Q: What surface does the binder cover? The target is a nucleotidyltransferase domain-containing protein from the Bacillus cereus group, and the binder is a nanobody.

Target: MNEKAQKELHTLVKQITNTNQEVVKVILFGSYAYGSPNEDSDFDLCVLVNDTVENVREIRKQIHLSVYEIMETPIDLMVYQVSKFKARASNVVTLEYKIDKEGVVLHGEQ

Starting nanobody: QVQLVESGGGLVQVGGSLRLSCVVSGSLFDISSVGWYRQAPGKRREMVADISEGGSTKYAGSVKGRFTISRDNAKKTSYLQMNNVKPEDTGVYYCRLKLVLEYWGQGTQVTVSS

The predicted pose of the binder on its target:
Amino acid sequence: MNEKAQKELHTLVKQITNTNQEVVKVILFGSYAYGSPNEDSDFDLCVLVNDTVENVREIRKQIHLSVYEIMETPIDLMVYQVSKFKARASNVVTLEYKIDKEGVVLHGEQ
Amino acid sequence: QVQLVESGGGLVQVGGSLRLSCVVSGSLFDISSVGWYRQAPGKRREMVADISEGGSTKYAGSVKGRFTISRDNAKKTSYLQMNNVKPEDTGVYYCRLKLVLEYWGQGTQVTVSS
């Protein structure tokens, strides 16, 4: 991952967290985190929100809207309440397990 | 390209002071955290101090009150001020820059003599 991609991720995460107060953690996964990204690769972001959020589809939309004008590399968002992510990540065969174990934490406590 | 170059190491007497510098090339310094780590012979590298992009600091318990980490974004440089040094402070001191990836310098030797 080059300096430009790291700067893009930093800018995205700052915008996401500054404009969406329910966000508690952001994790990078996929090719940029543990693979070999190419020019067509998206940023794969797993965003954890407070369990008080009732409508994750709406918060996912709000997150996309918050970064729309600054986004250069396309992003792929997965959004979970913290408790639901933890439940999924407890099963070793899930994507969430891999995100939890191998993902790169960009925001929030590790 | 990101490169980190430590300087300011050397021989220092017990109770003395030394200032280490870490100069960072490339474009990531202002938005990254900077850490200082040390490694004594036969031991694992351990965190000494860390400073966030916003200036928040953390210290290992063994150096609190004696060491001060700082950063100068204009000079792309982090400093570690070491005061009242002890024999246990002897080791190779490494600078670490972290944003998404982490980068390390080659280290600078600090030797505390009695």

A: Mainly one face of the target's first helix, from E3 to K14, along with M1 and the strand residue L106. The nanobody reaches it through its three CDR loops and a few framework residues. Numbering runs sequentially along each chain, without an antibody scheme. All structures and binding outcomes here are computed predictions, not measurements. Each mutant is compared with the reference, the best design so far.

Q: Is V100N+L101N in the binder's CDR3 harmful or helpful?

A: Very harmful, the prediction says. V100 rests against the target's M1, Q6, L9 and L106, and L101 against M1 and Q6. The mutant cannot be placed reliably, so its contacts are unknown. Polar asparagines probably suit this largely greasy patch poorly.

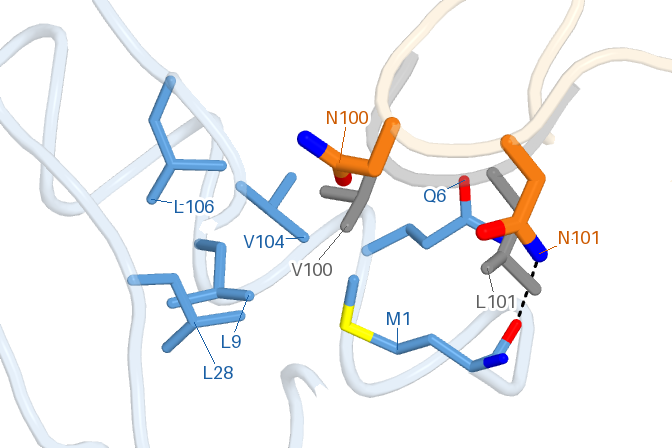
V100N+L101N near the target's M1, Q6, L9 and L106, with old side chains gray, new ones orange and target residues blue. Only one of the repeated predictions is pictured each time, with dashes for its possible hydrogen bonds; the text counts only contacts that most of the models share.

Q: Is S27E+L28Y in CDR1 likely to make the binder stickier?

A: No, likely far less sticky. The binder's S27 hydrogen-bonds to the target's E3 and K7, and its L28 lies against both. No dependable binding position emerges for the mutant. Glutamate might be repelled by E3, or tyrosine might be too bulky.

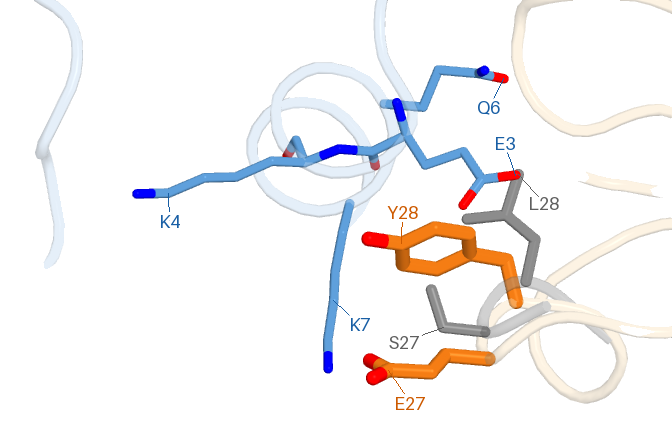
S27E+L28Y beside the target's E3, K4, Q6 and K7.

Q: Does S27Y+Y103R favour binding or disfavour it?

A: It is predicted to disfavour it strongly. Both the small serine and the binder's framework-adjacent Y103, which hydrogen-bonds to the target's Q6, are replaced. The resulting complex is too uncertain to show which change matters.

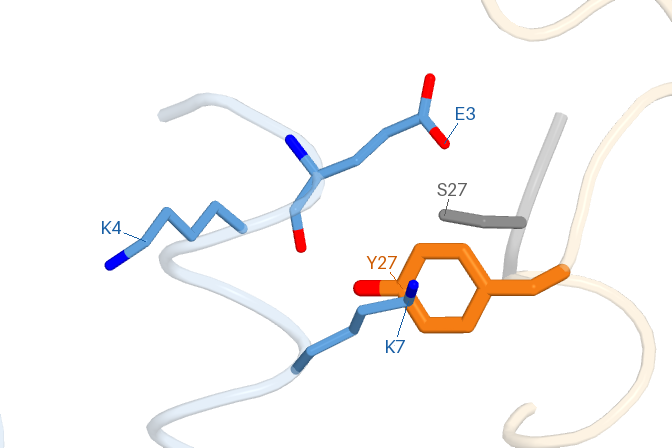
S27Y, overlaid on the reference's pose, with the target's E3, K4 and K7.

Q: True or false: S27G+V100A strengthens binding.

A: False; predicted binding gets much weaker. Glycine lacks the hydroxyl that serine offers the target's E3 and K7, and alanine has less surface for M1, L9 and L106. Either loss could contribute, though there is no trustworthy structure to check.

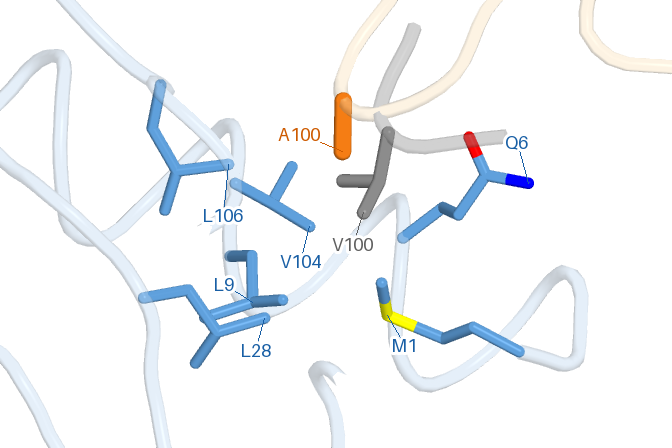
V100A facing the target's M1, Q6, L9 and L106.

Q: Is S27Y+L101V harmful or helpful?

A: Harmful, by prediction. The binder's Y27 keeps the backbone hydrogen bond to the target's E3 and gains one to the backbone of K4. However, it only leans on E3 and K7 where serine's side chain made hydrogen bonds, and the binder's L28 loses K7. V101 keeps its hold on the target's Q6 but no longer reaches M1.

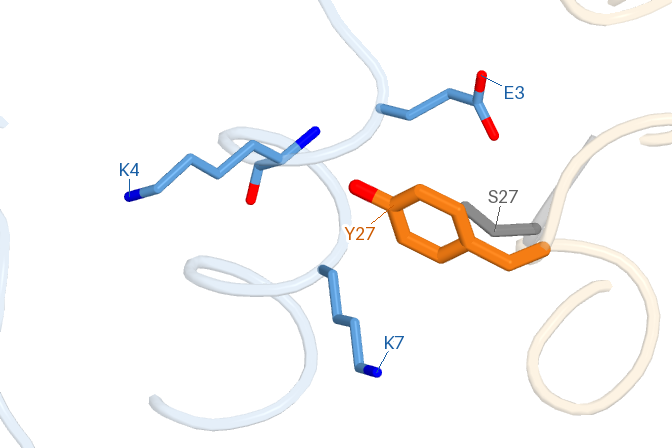
S27Y next to the target's E3, K4 and K7.

Q: Is S27P+L28Y likely to make the binder stickier?

A: No, it is expected to be much less sticky. Proline has neither a hydroxyl nor a backbone NH, so it could disrupt the binder's hydrogen bonds to the target's E3 and K7. Tyrosine again replaces the neighbouring leucine, and the mutant's placement is unresolved.

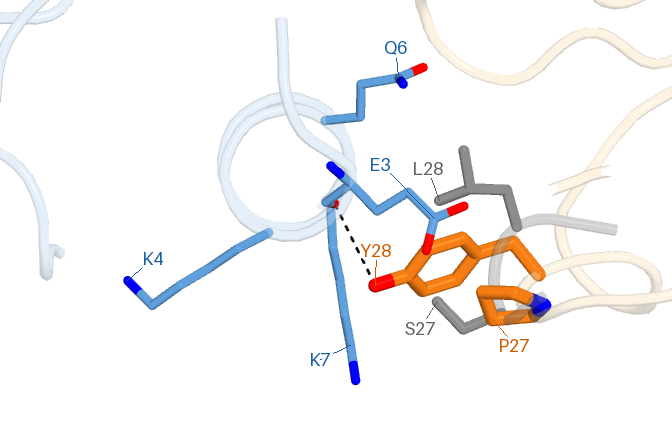
S27P+L28Y with the target's E3, K4, Q6 and K7.

Q: Does L28D+I31V favour binding or disfavour it?

A: It disfavours it heavily in the model. The binder's L28 and I31 together cover the target's E3, K7 and H10. Aspartate would put a negative charge near E3, and valine would shorten the reach toward K7 and H10. Both are inferences, since no convincing complex forms.

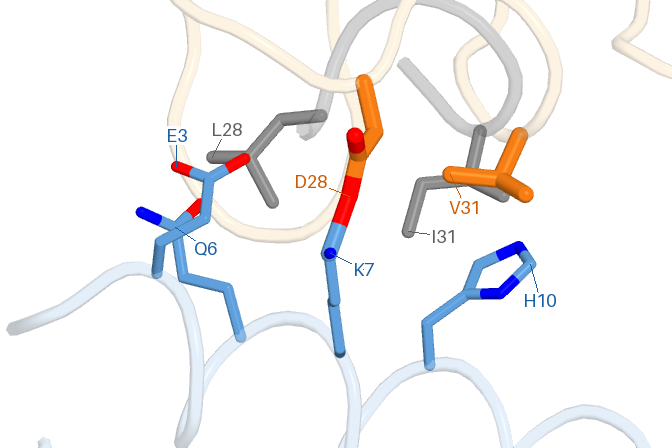
L28D+I31V along the target's E3, Q6, K7 and H10.

Q: True or false: L28M+Y103S strengthens binding.

A: False; computed binding drops sharply. Methionine keeps the binder's position 28 hydrophobic but is more flexible, while serine is probably too short to repeat Y103's hydrogen bond to the target's Q6. With the docking uncertain, neither can be singled out.

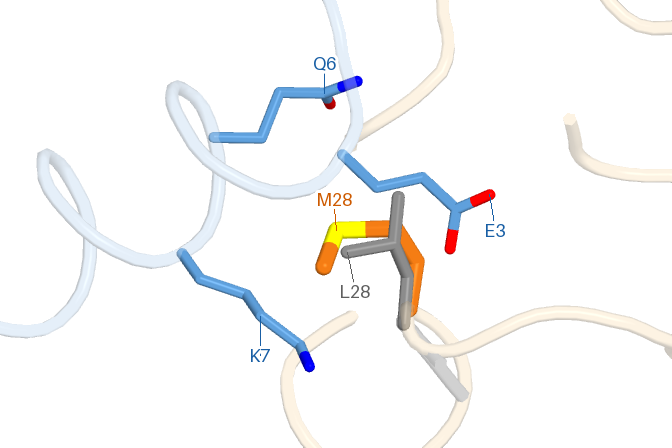
L28M, superimposed on the reference's pose, near the target's E3, Q6 and K7.

Q: Is I31T+L99D harmful or helpful?

A: Severely harmful, the model suggests. The binder's I31 and L99 both touch the target's H10, with I31 also on K7 and L99 on Q6. The mutant finds no clear seat. Covering these residues may take nonpolar bulk, and burying aspartate would cost it its surrounding water.

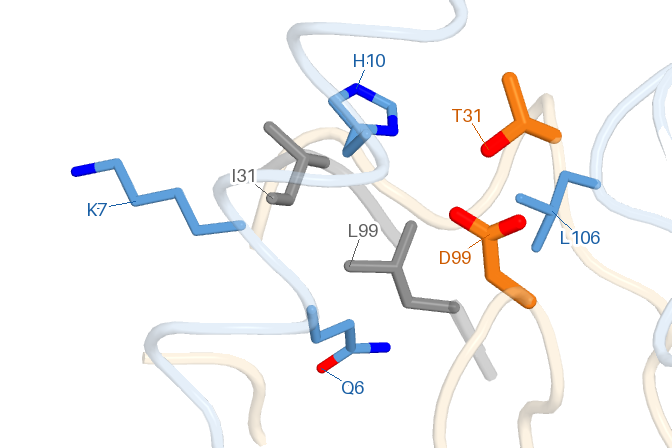
I31T+L99D near the target's Q6, K7, H10 and L106.

Q: Is S27W+L28Y likely to make the binder stickier?

A: No, likely far less sticky. Two large rings replace serine and leucine against the target's E3 and K7, and the prediction settles on no firm arrangement. Crowding is plausible. Every mutant carrying L28Y so far fares badly, but each also changes the binder's S27.

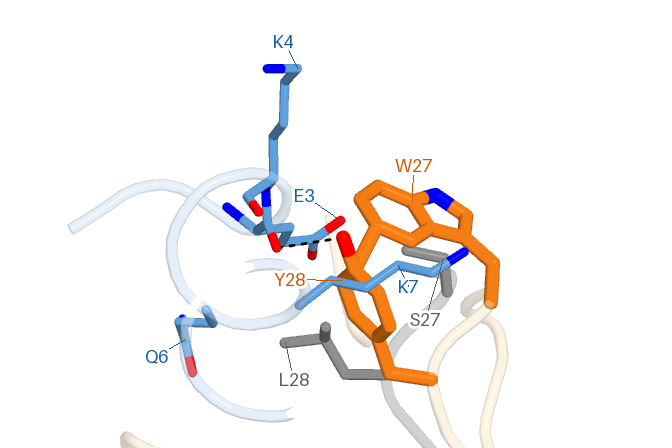
S27W+L28Y beside the target's E3, K4, Q6 and K7.

Q: Does S27T+L99I favour binding or disfavour it?

A: It disfavours it, going by the prediction. T27 keeps serine's hydrogen bonds, and I99 still meets the target's Q6 and H10. Elsewhere, the binder's E53 gains a hydrogen bond to H10, but its V2 leaves the target's E3 and its V100 loses a backbone hydrogen bond to Q6. Both new side chains branch close to the backbone, which may nudge the loops.

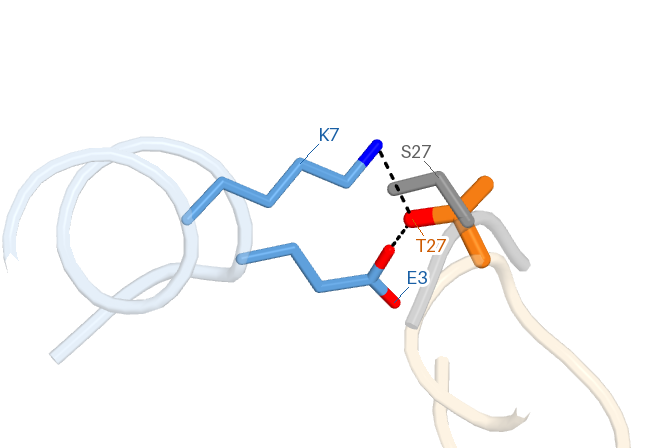
S27T with the target's E3 and K7.

Q: True or false: G26N+E53N strengthens binding.

A: False; binding is predicted to weaken greatly. The binder's G26 only grazes the target's E3, while E53 in CDR2 forms a salt bridge with the target's K14. Neutral asparagine cannot keep that charge pairing, and replacing glycine may strain CDR1. The mutant's structure is too doubtful to decide between them.

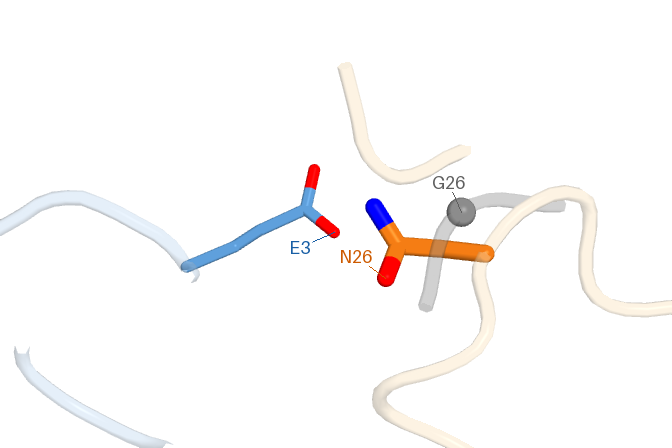
G26N, laid over the reference's pose, near the target's E3.

Q: Is L28I+L101V harmful or helpful?

A: Helpful, by prediction, and this mutant becomes the reference with both edits. I28 touches the target's E3 and K7 as leucine does. V101 keeps its contact and backbone hydrogen bond with Q6 while giving up M1. These contacts don't explain the gain. The result does hint that S27Y is the liability in S27Y+L101V.

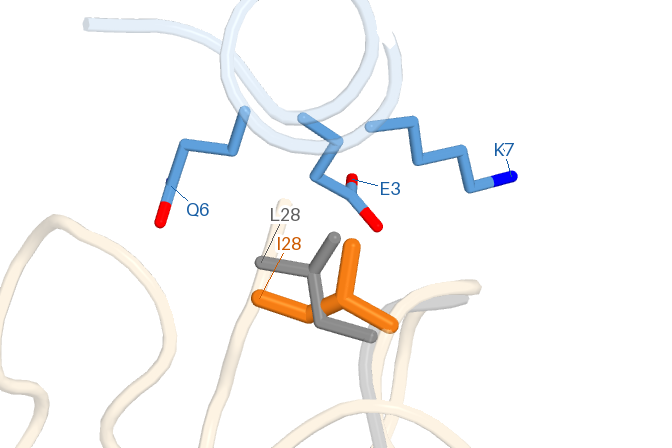
L28I against the target's E3, Q6 and K7.

Q: Is I28L+L99F likely to make this new reference stickier?

A: Yes, likely stickier, and both edits carry forward into the reference. The binder's F99 keeps the target's Q6 and H10 and extends to L9 and L106, which the binder's V100 gives up. The restored leucine touches Q6 as well as E3 and K7, and the binder's S27 now rests against K7. The aromatic ring may fill the space between helix and strand better, though its effect is not isolated.

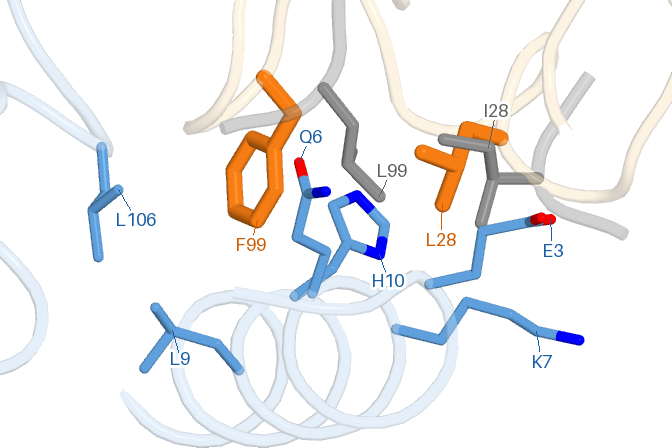
I28L+L99F among the target's E3, Q6, K7, L9, H10 and L106.

Q: Does G26N+I31H favour binding or disfavour it?

A: It strongly disfavours it, as modelled. A polar ring replaces the binder's isoleucine against the target's K7 and H10, and the flexible glycine near E3 is lost again. Either might unsettle CDR1, but the mutant has no credible fit to inspect.

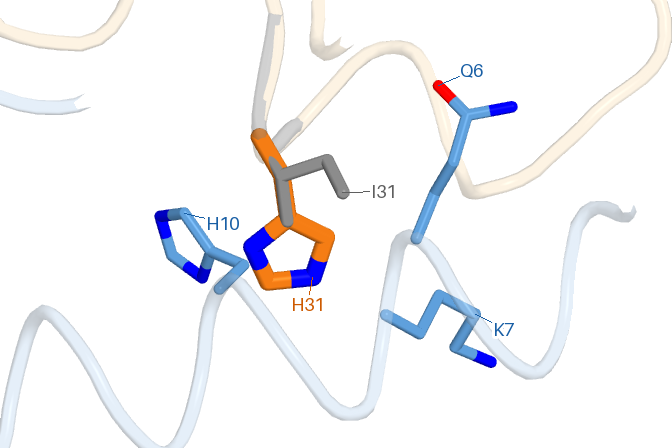
I31H, placed on the reference's pose, with the target's Q6, K7 and H10.

Q: True or false: S27N+I31L strengthens binding.

A: False; expected binding is far weaker. L31 still touches the target's K7 and H10. N27 keeps only the backbone hydrogen bond to E3, losing serine's side-chain bond and its contact with K7, and the binder's L28 also comes away from K7. A loosened CDR1 is a plausible cause.

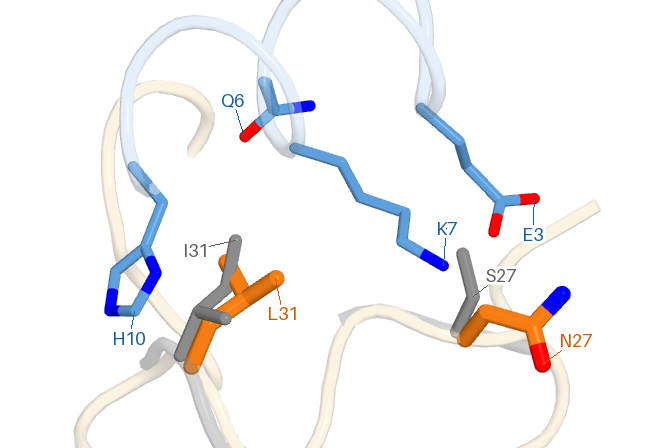
S27N+I31L along the target's E3, Q6, K7 and H10.

Q: Which design is best overall?

A: The reference reached with I28L+L99F. Since that restores the original leucine, it differs from the start only by L99F+L101V. Its predicted binding is far better than the start's, and its interface is modelled with confidence.

Final nanobody: QVQLVESGGGLVQVGGSLRLSCVVSGSLFDISSVGWYRQAPGKRREMVADISEGGSTKYAGSVKGRFTISRDNAKKTSYLQMNNVKPEDTGVYYCRLKFVVEYWGQGTQVTVSS

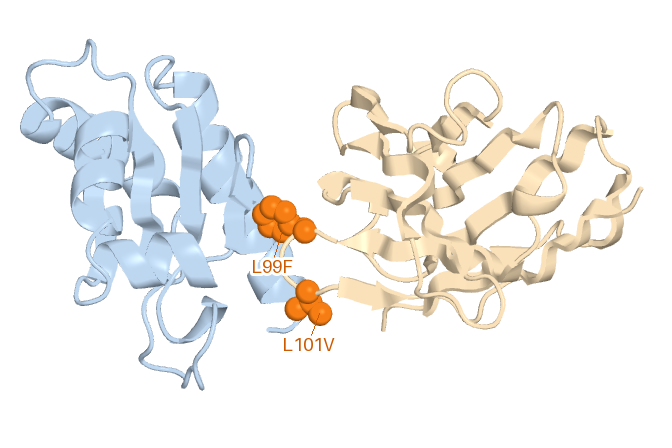
The whole final complex, with the target pale blue, the binder pale orange and the L99F+L101V side chains as orange spheres.

Q: What does this target want from a binder?

A: The predictions favour nonpolar side chains along its first helix, secured by hydrogen bonds to its E3 and Q6. In CDR3, that means F99 reaching the target's L9, H10 and L106, then compact valines at 100 and 101 whose backbones bond to Q6, supported by the binder's Y103.

In CDR1, they favour the small hydroxyl of S27 at the target's E3, leucine or isoleucine at 28, and I31 over the target's K7 and H10. The binder's Q1 and V2 also hold E3. Its E53 ends up hydrogen-bonded to the target's H10, so the starting salt bridge to K14 appears dispensable.

The predictions argue against polar or charged replacements at the binder's 28, 31 and 99 to 101, and against large rings at 27 and 28. Every mutant that changes the binder's G26, S27, I31, E53, V100 or Y103 does worse. Since the edits all come in pairs, these are cautions about combinations more than verdicts on single residues.